# Recognition of a helical surface on the flagellar rod protein FlgB

The surface covered by the binder in this study was almost entirely helical. It combined leucine-rich stretches with charged and polar side chains, and drew on the N-terminal, central and C-terminal parts of the chain. It belonged to FlgB, a flagellar basal body rod protein from the Bacteroidota/Chlorobiota group.

Target sequence: MKLIDSDHSLLLGKAMDAMSLRQRITAANVANADTPGYRRHQVDFEEELRRVQESGNTRALRDVNASITETNEEVVLENELMEMADTQIRVHLLTRSLRHHFDMLRIGITGNNR

Starting binder sequence: MVESFFEFLDFLIDLGGIDVETLKSMFIDVHSELISLVKSILSKKGGNDPKIKKMFENLLKPYKALGSPVFKFLKKREKDDDD

Modelled complex:
Amino acid sequence: MKLIDSDHSLLLGKAMDAMSLRQRITAANVANADTPGYRRHQVDFEEELRRVQESGNTRALRDVNASITETNEEVVLENELMEMADTQIRVHLLTRSLRHHFDMLRIGITGNNR
Amino acid sequence: MVESFFEFLDFLIDLGGIDVETLKSMFIDVHSELISLVKSILSKKGGNDPKIKKMFENLLKPYKALGSPVFKFLKKREKDDDD
């Protein structure tokens, strides 16, 4: 089943929210890297998105949301810093992707620009 | 980290509705901006804590190398779409 343009923007927005949350959670992990007994937190979004996508139910994609999980893992600072950089790249790509879609919608609504 | 990044690119194409040529352009800009930002931080503020400076330098190496694998991945996706 093929997605329509509004579903693309919805899913990109959900991914943006998930990445924003991941930025905050990763920063919290980094701040607690030396705290005894602290267990790292993670944001789960991509696994849930994949599960719903593999089910073939594209309407369920609209309900996928990020969640926070406290893991049993200790903070490994180098991994958290790599996670922060990776998240920043994804945020920038999502921002540009959303702008791209808004530009295409604006052109289609006005009709005058082509 | 690199494996899941390719899955994110697939998400942008398959679910995000971004064509491969547009995504290539976006990645070039974002990747260059991030590498420049990290270098700028290390040059201007990197002397405050040698351990932190070393960690960012070690992170920078794989991100500098990420560009070539990502372009190869996107080129493969472009050919598959054409075929």
């Amino acid at each position: 089943m093929k997605l329509i343009d509004s579903d693309h923007s919805l899913l990109l927005g959900k991914a943006m929210d998930a990445m924003s949350l991941r930025q905050r959670i990763t920063a919290a992990n980094v701040a607690n890297a030396d705290t005894p007994g602290y267990r790292r937190h993670q944001v789960d979004f991509e696994e849930e998105l994949r599960r719903v996508q593999e089910s073939g139910n594209t309407r369920a994609l609209r309900d996928v949301n990020a969640s926070i999980t406290e893991t049993n893992e200790e903070v490994v600072l180098e991994n958290e810093l790599m996670e922060m950089a990776d998240t920043q790249i994804r945020v920038h790509l999502l921002t540009r992707s959303l702008r791209h879609h808004f530009d295409m919608l604006r052109i289609g609504i006005t009709g005058n620009n082509r | 980290m690199v494996e899941s990044f390719f899955e994110f690119l697939d998400f942008l194409i398959d679910l995000g509705g971004i064509d491969v040529e547009t995504l290539k352009s976006m990645f070039i800009d974002v990747h260059s901006e991030l590498i420049s930002l990290v270098k700028s931080i290390l040059s201007k503020k990197g002397g405050n804590d040698p351990k932190i400076k070393k960690m960012f330098e070690n992170l920078l190496k794989p991100y500098k190398a990420l560009g070539s694998p990502v372009f190869k991945f996107l080129k493969k996706r472009e050919k598959d779409d054409d075929d």

The binder was an 83-residue miniprotein that met the target with three helices. Each step altered the best design so far, called the baseline, and was compared with it. All structures and outcomes were computed by a model, and none was tested experimentally.

## 1. G16L and D29W

Binder G16, in helix 1, formed a backbone hydrogen bond with target H101, while binder D29, in helix 2, made a salt bridge with target R96. The predicted binding call for G16L with D29W was a large loss.

The model could not place the variant reliably, and the starting design remained the baseline. Leucine may have crowded a close backbone approach, and tryptophan could not supply aspartate's charge, but the two effects were not separated.

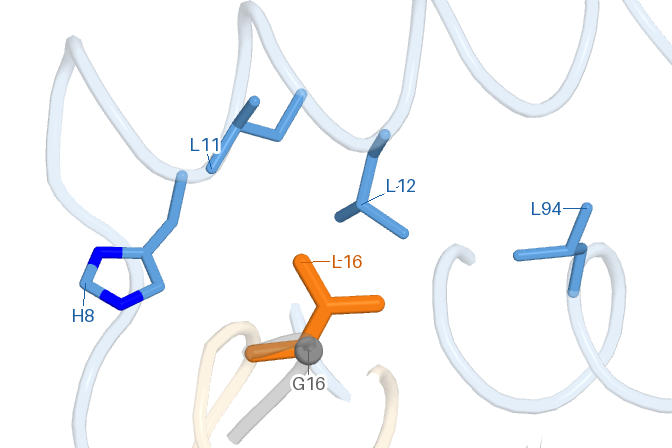
G16L near target H8, L11, L12 and L94, with the old side chain gray, the new one orange and target residues blue. Each close-up shows one of several predicted models, with close polar atoms joined by dashes; the text goes by what most predictions agree on, which may be fewer bonds.

## 2. T22I and P62K

Binder T22, in helix 2, lay against target H100, and binder P62, in helix 3, had no lasting contact. In silico, T22I with P62K raised affinity greatly, and the pair entered the baseline.

Binder I22 kept the histidine contact, and K62 reached target M82. Binder N58 gained a hydrogen bond to target E78, and binder Y63 one to the backbone of target A85, although binder I18 left target H100. Removing proline may have regularized helix 3, and isoleucine offered a more nonpolar surface; either could have contributed.

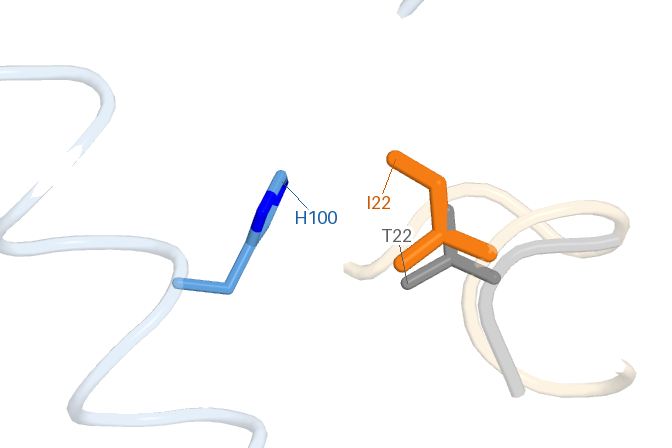
T22I beside target H100.

## 3. G17R

Binder G17, in the loop after helix 1, only grazed target H8 and H101. For G17R, the computed call was that binding fell steeply.

No dependable complex emerged, and the substitution was dropped. Glycine can adopt backbone angles that other residues resist, so arginine may have distorted the turn or simply lacked room.

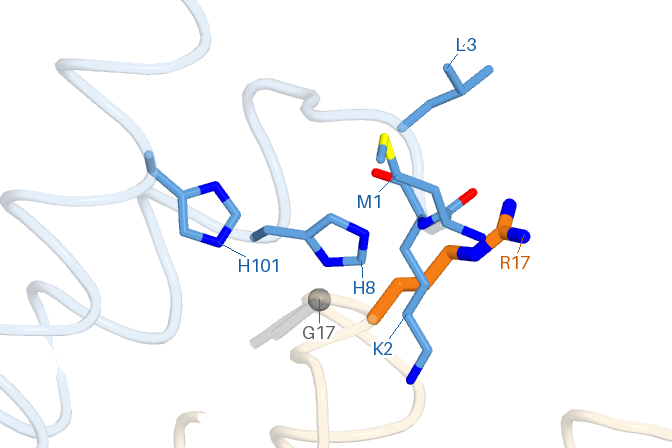
G17R, laid onto the earlier design's pose, near target M1, K2, L3, H8 and H101.

## 4. F5L and L66F

Binder F5, in helix 1, rested on target I89 and L93, while binder L66, in helix 3, brushed target I89. The modelled binding call for F5L with L66F was a heavy loss, so neither was kept.

Binder L5 made only glancing contact with target D86, I89 and R90. Binder F66 found target M82 and binder K62 paired with target E78, while binder M55 lost that glutamate. The new contacts may not have repaid the loss of a ring on the hydrophobic patch, though F66 could itself have been disruptive.

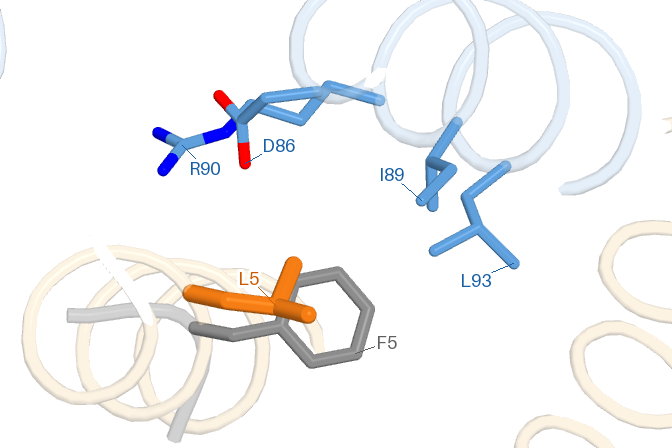
F5L among target D86, I89, R90 and L93.

## 5. L34S

Binder L34, in helix 2, was in contact with target Q88 and I89. In silico, L34S raised affinity, and it joined the baseline.

Serine scarcely reached target I89, and no new contact appeared to explain the gain. One possibility was that leucine had been slightly too bulky for the helices to settle together.

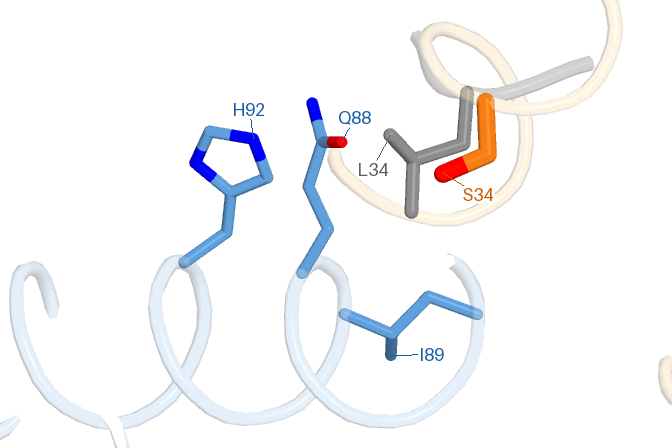
L34S near target Q88, I89 and H92.

## 6. L15E and I18F

Binder L15, in helix 1, touched target L3, L49 and Q53, and its backbone hydrogen-bonded to target H8. Binder I18, in the following loop, lay on target S97. With L15E and I18F, predicted binding was sharply down, and the baseline stood.

Binder E15 hydrogen-bonded to target Q53 but left target L3 and L49. Binder F18 spread over target L12, S97, L98 and H101. Meanwhile binder F5 and F8 both lost target L93, and F8 also lost target L94. A charge among leucines or a larger loop residue may have levered helix 1 out of position.

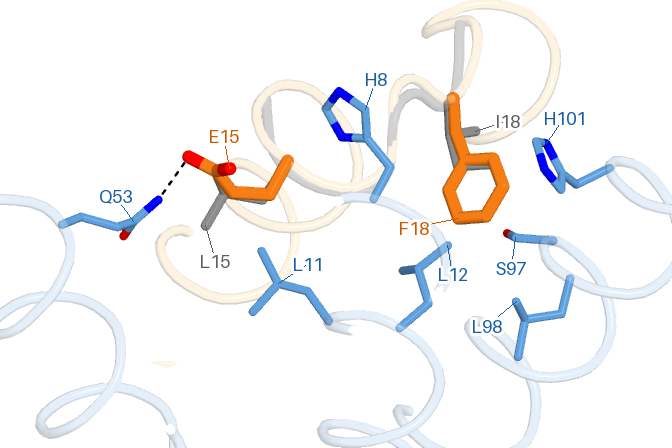
L15E and I18F with target H8, L11, L12, Q53, S97, L98 and H101.

## 7. M26Y and M55N

Binder M26, in helix 2, lay across target R96, S97 and H100, and binder M55, in helix 3, covered target L77, E78 and L81. The binding call for M26Y with M55N was a large predicted loss, and both were discarded.

Binder Y26 kept its neighbours and added a hydrogen bond to the backbone of target R96. Binder N55 retained only target E78, while binder N58 lost its bond to that residue and binder L59 lost target L81. This pointed to poorer helix 3 packing with a short polar residue, without clearing the tyrosine.

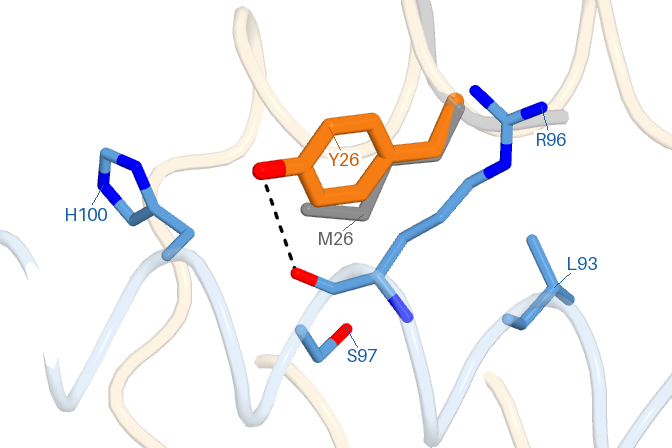
M26Y beside target L93, R96, S97 and H100.

## 8. L12Y and L15F

In helix 1, binder L12 sat on target L93, and binder L15 met target L3, H8, L49 and Q53. In silico, L12Y with L15F lowered affinity severely.

The variant had no well-defined binding mode and was set aside. At least one of the rings was probably too large or rigid for a space that had accommodated leucine.

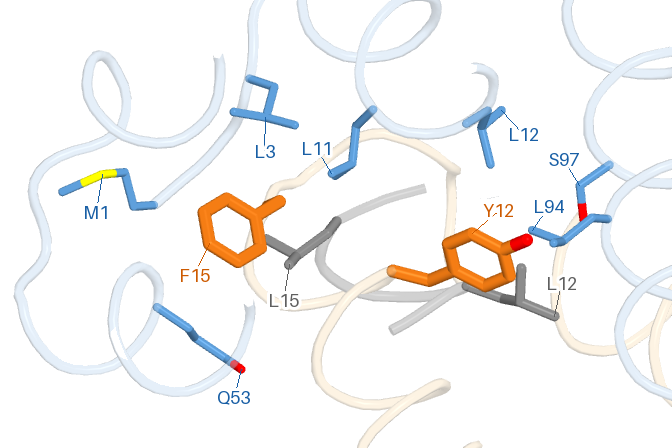
Binder L12Y and L15F near target M1, L3, L11, L12, Q53, L94 and S97.

## 9. D80E

Binder D80, late in helix 3, had no persistent contact with the target. The computed call for D80E was that binding stayed about flat, so aspartate was retained.

Glutamate likewise stayed clear of the target, as might be expected of a conservative exchange outside the interface. Elsewhere, the backbone bond from binder G16 to target H101 disappeared and some packing was added, with no evident net effect.

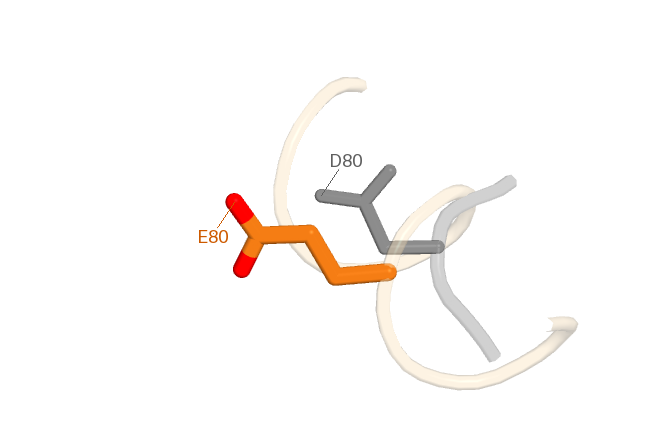
D80E, with no target residue close enough to be drawn.

## 10. F11A and Y63L

Binder F11, in helix 1, contacted target L11, L12, A15 and L49, and binder Y63, in helix 3, lay on target A85 and I89. The predicted binding call for F11A with Y63L was essentially no change, and the baseline was kept.

Binder A11 held only target L49, and binder L63 skimmed the surface. Helix 1 lost some contact with target L93 but gained packing on target R90 and R50 and a hydrogen bond to target Q53. Such rearrangement may have compensated, though the contacts did not fully explain why removing both rings cost so little.

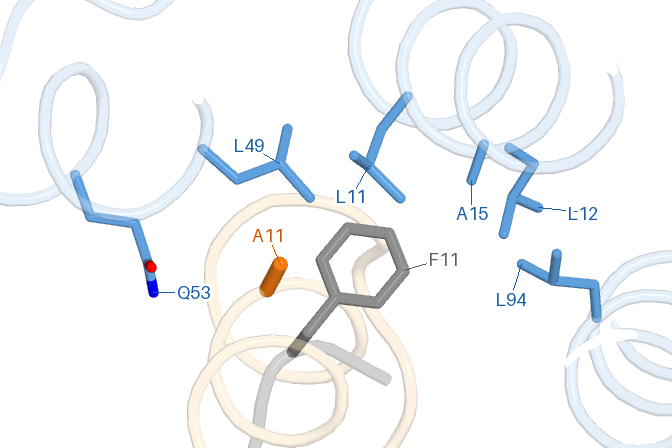
Binder F11A near target L11, L12, A15, L49, Q53 and L94.

## 11. E7K

Binder E7, in helix 1, formed a salt bridge with target R50. In silico, E7K left affinity about the same, and it was not adopted.

Lysine paired with target E47 instead. Because the target presented both charges here, the reversal apparently traded one ion pair for a comparable one.

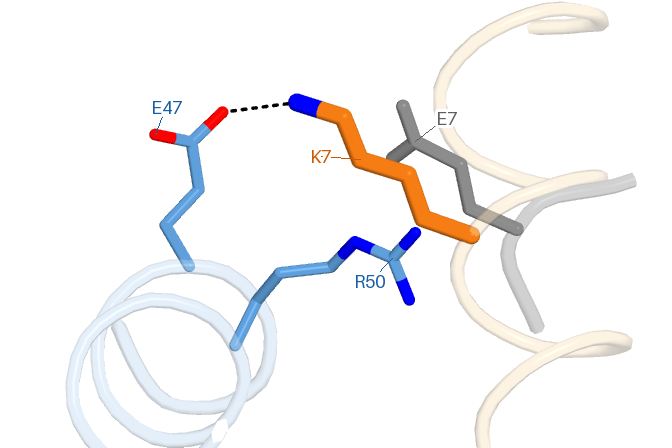
E7K beside target E47 and R50.

## 12. L9N and F56Y

Binder L9, in helix 1, lay at the fringe of target L93, and binder F56, in helix 3, rested on target L81. For L9N with F56Y, modelled binding was far down, and the pair was rejected.

The complex could not be modelled with confidence. Both substitutions added polar groups at nonpolar positions, which may have disturbed the binder's own core as well as the interface.

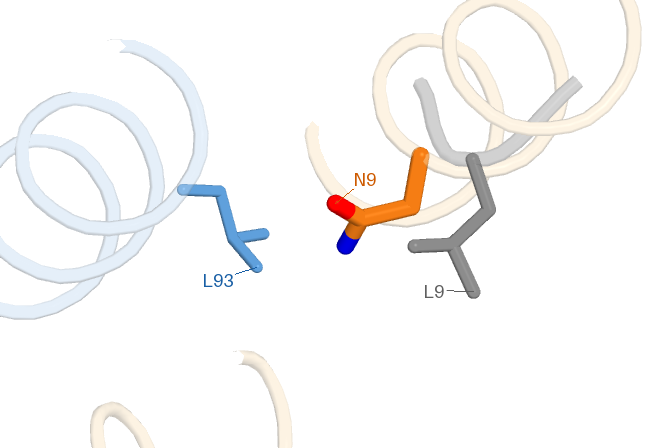
L9N near target L93.

## 13. I18N and M26Y

Binder I18, in the loop, touched target S97, and binder M26, in helix 2, spanned target R96, S97 and H100. The computed binding call for I18N with M26Y was a major loss.

No reliable arrangement was found, and the baseline held. M26Y had now appeared in two unfavorable pairs but never alone, so the loss of a nonpolar residue from the loop remained an equally possible cause.

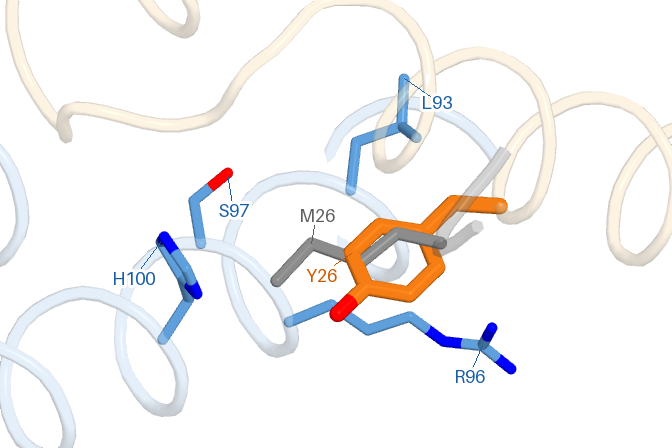
M26Y with target L93, R96, S97 and H100.

## 14. M55H

Binder M55, in helix 3, covered target L77, E78 and L81. In silico, M55H did not appreciably alter affinity, and methionine stayed.

Histidine hydrogen-bonded to target E78 and lay against target L81 and M82, while binder N58 lost its bond to E78 and binder F56 left target L81. Gains and losses seemed to cancel. Unlike the asparagine of step 7, the ring preserved some hydrophobic contact.

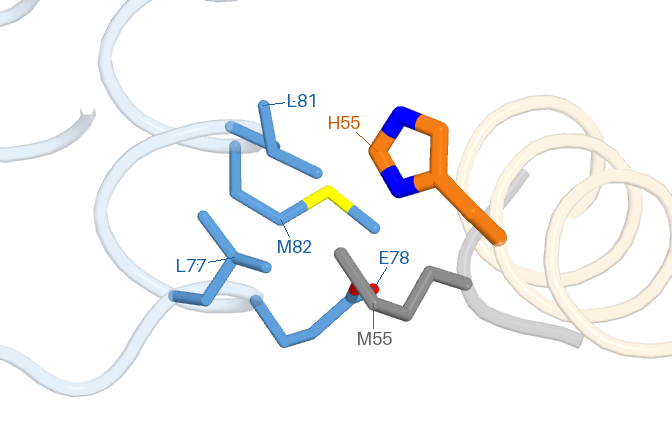
M55H among target L77, E78, L81 and M82.

## 15. E7I and I18V

Binder E7 was paired with target R50, and binder I18 leaned on target S97 from the loop. The call for E7I with I18V was that predicted binding remained roughly level, so neither was carried forward.

Binder I7 rested on target E46 and R50, whereas binder V18 only just reached target S97. Packing against the aliphatic stems of charged residues may have replaced the salt bridge, or a small gain at one site may have masked a loss at the other.

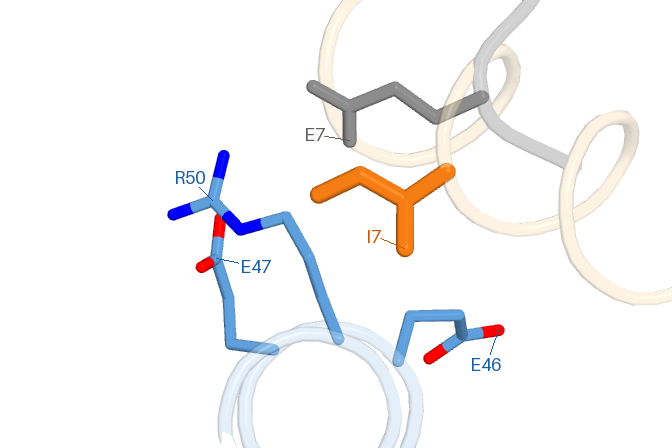
E7I beside target E46, E47 and R50.

## 16. I22L

Binder I22, in helix 2, lay against target H100. The modelled binding call for I22L was no real change, and isoleucine was kept.

Leucine made the same contact, suggesting that the branching of the side chain mattered little against this histidine.

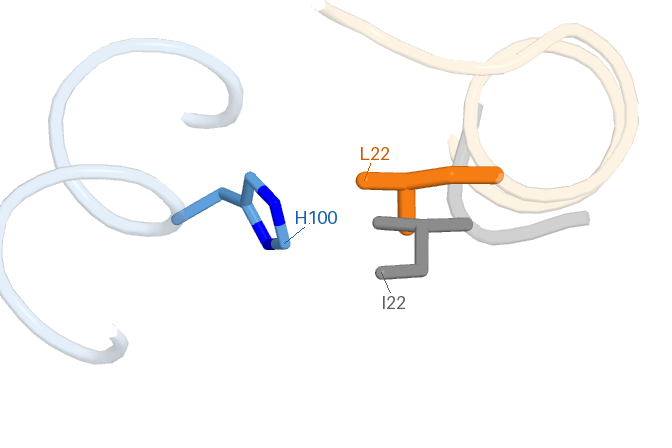
I22L beside target H100.

## 17. M1S and E7I

Binder M1, at the N-terminus, touched target D86, and binder E7, in helix 1, bridged to target R50. In silico, M1S with E7I raised affinity, and both entered the baseline.

Binder S1 only brushed target R90, while binder I7 settled across target E46, E47 and R50. Binder F5, L15 and N58 added packing on target R90, L61 and E78, respectively, though the first two contacts had also appeared in neutral steps. A smaller terminus may have helped helix 1 seat, but neither substitution was tested alone.

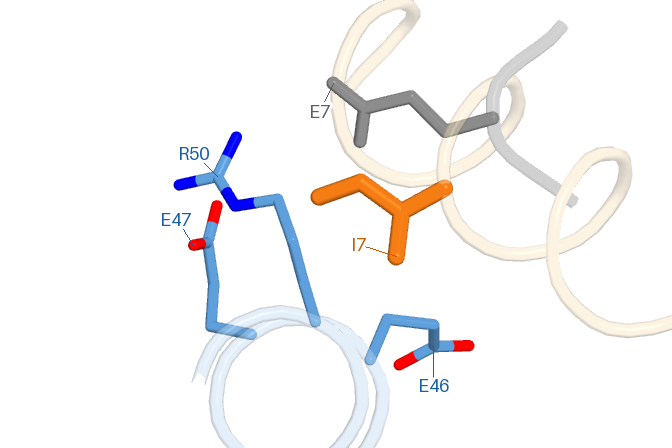
E7I with target E46, E47 and R50.

## 18. S34K

Binder S34, in helix 2, made only slight contact with target I89. For S34K, computed binding dropped sharply, and serine remained.

The model found no convincing placement. Together with step 5, this suggested a tight site, where a long side chain would be crowded and a charge poorly solvated.

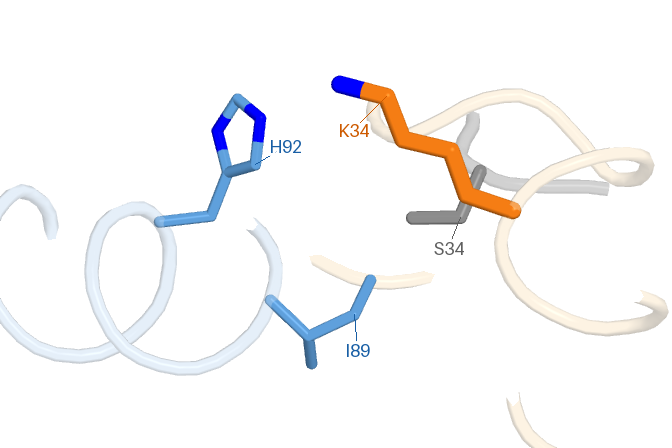
S34K near target I89 and H92.

## 19. V30T and S34W

In helix 2, binder V30 nestled among target I89, H92, L93 and R96, while binder S34 lay just within reach of target I89. The predicted binding call for V30T with S34W was a large loss, and neither was kept.

The position of the binder became uncertain. Tryptophan would have overfilled a tight site, and threonine would have brought a hydroxyl to a hydrophobic contact; either could have sufficed.

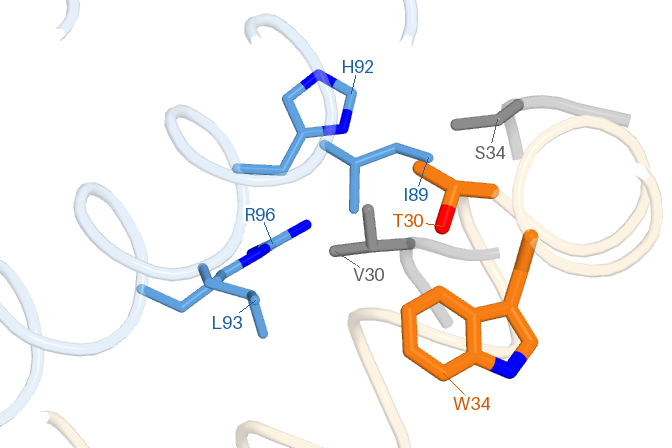
V30T and S34W near target I89, H92, L93 and R96.

## The resulting design

The best design was that of step 17, carrying M1S, E7I, T22I, L34S and P62K. It had a confidently modelled interface and was predicted to bind far better than the starting design.

Final binder sequence: SVESFFIFLDFLIDLGGIDVEILKSMFIDVHSESISLVKSILSKKGGNDPKIKKMFENLLKKYKALGSPVFKFLKKREKDDDD

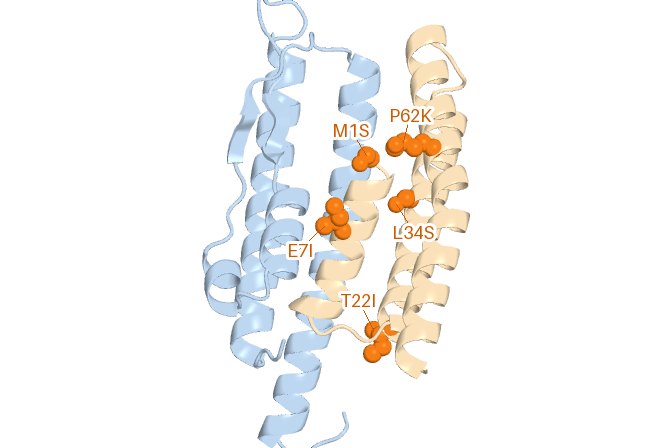
The whole final complex, with the target pale blue, the binder pale orange and side chains that differ from the start as orange spheres.

## What the target asked of a binder

The predictions favored hydrophobic coverage of target I89, L93 and L94, supplied by aromatic binder F5 and F8 and aliphatic L12 and V30. Binder L15 extended this coverage toward target L3, L49 and L61, and binder M55, F56 and L59 gathered around target L81. Binder D29 and E33 offered acidic partners to target R96, while binder S4 and N58 hydrogen-bonded to target R90 and E78. Several of these positions were never varied, so their importance was inferred from contacts alone.

The model preferred a small residue at binder position 34 and glycine at 17. It also favored isoleucine or leucine at 22 with lysine in place of proline at 62, and serine at 1 with isoleucine at 7. Position 7 accepted either charge, position 55 accepted histidine, and the rings at 11 and 63 could be removed together at little predicted cost.

The clearest things to avoid were arginine at binder position 17 and lysine at 34. Paired substitutions also argued, less directly, against added bulk at 12, 15, 16 and 26, a smaller residue at 5, and polar groups at 9, 15, 18, 30 and 56. New hydrogen bonds did not rescue predicted binding in variants that lost hydrophobic packing.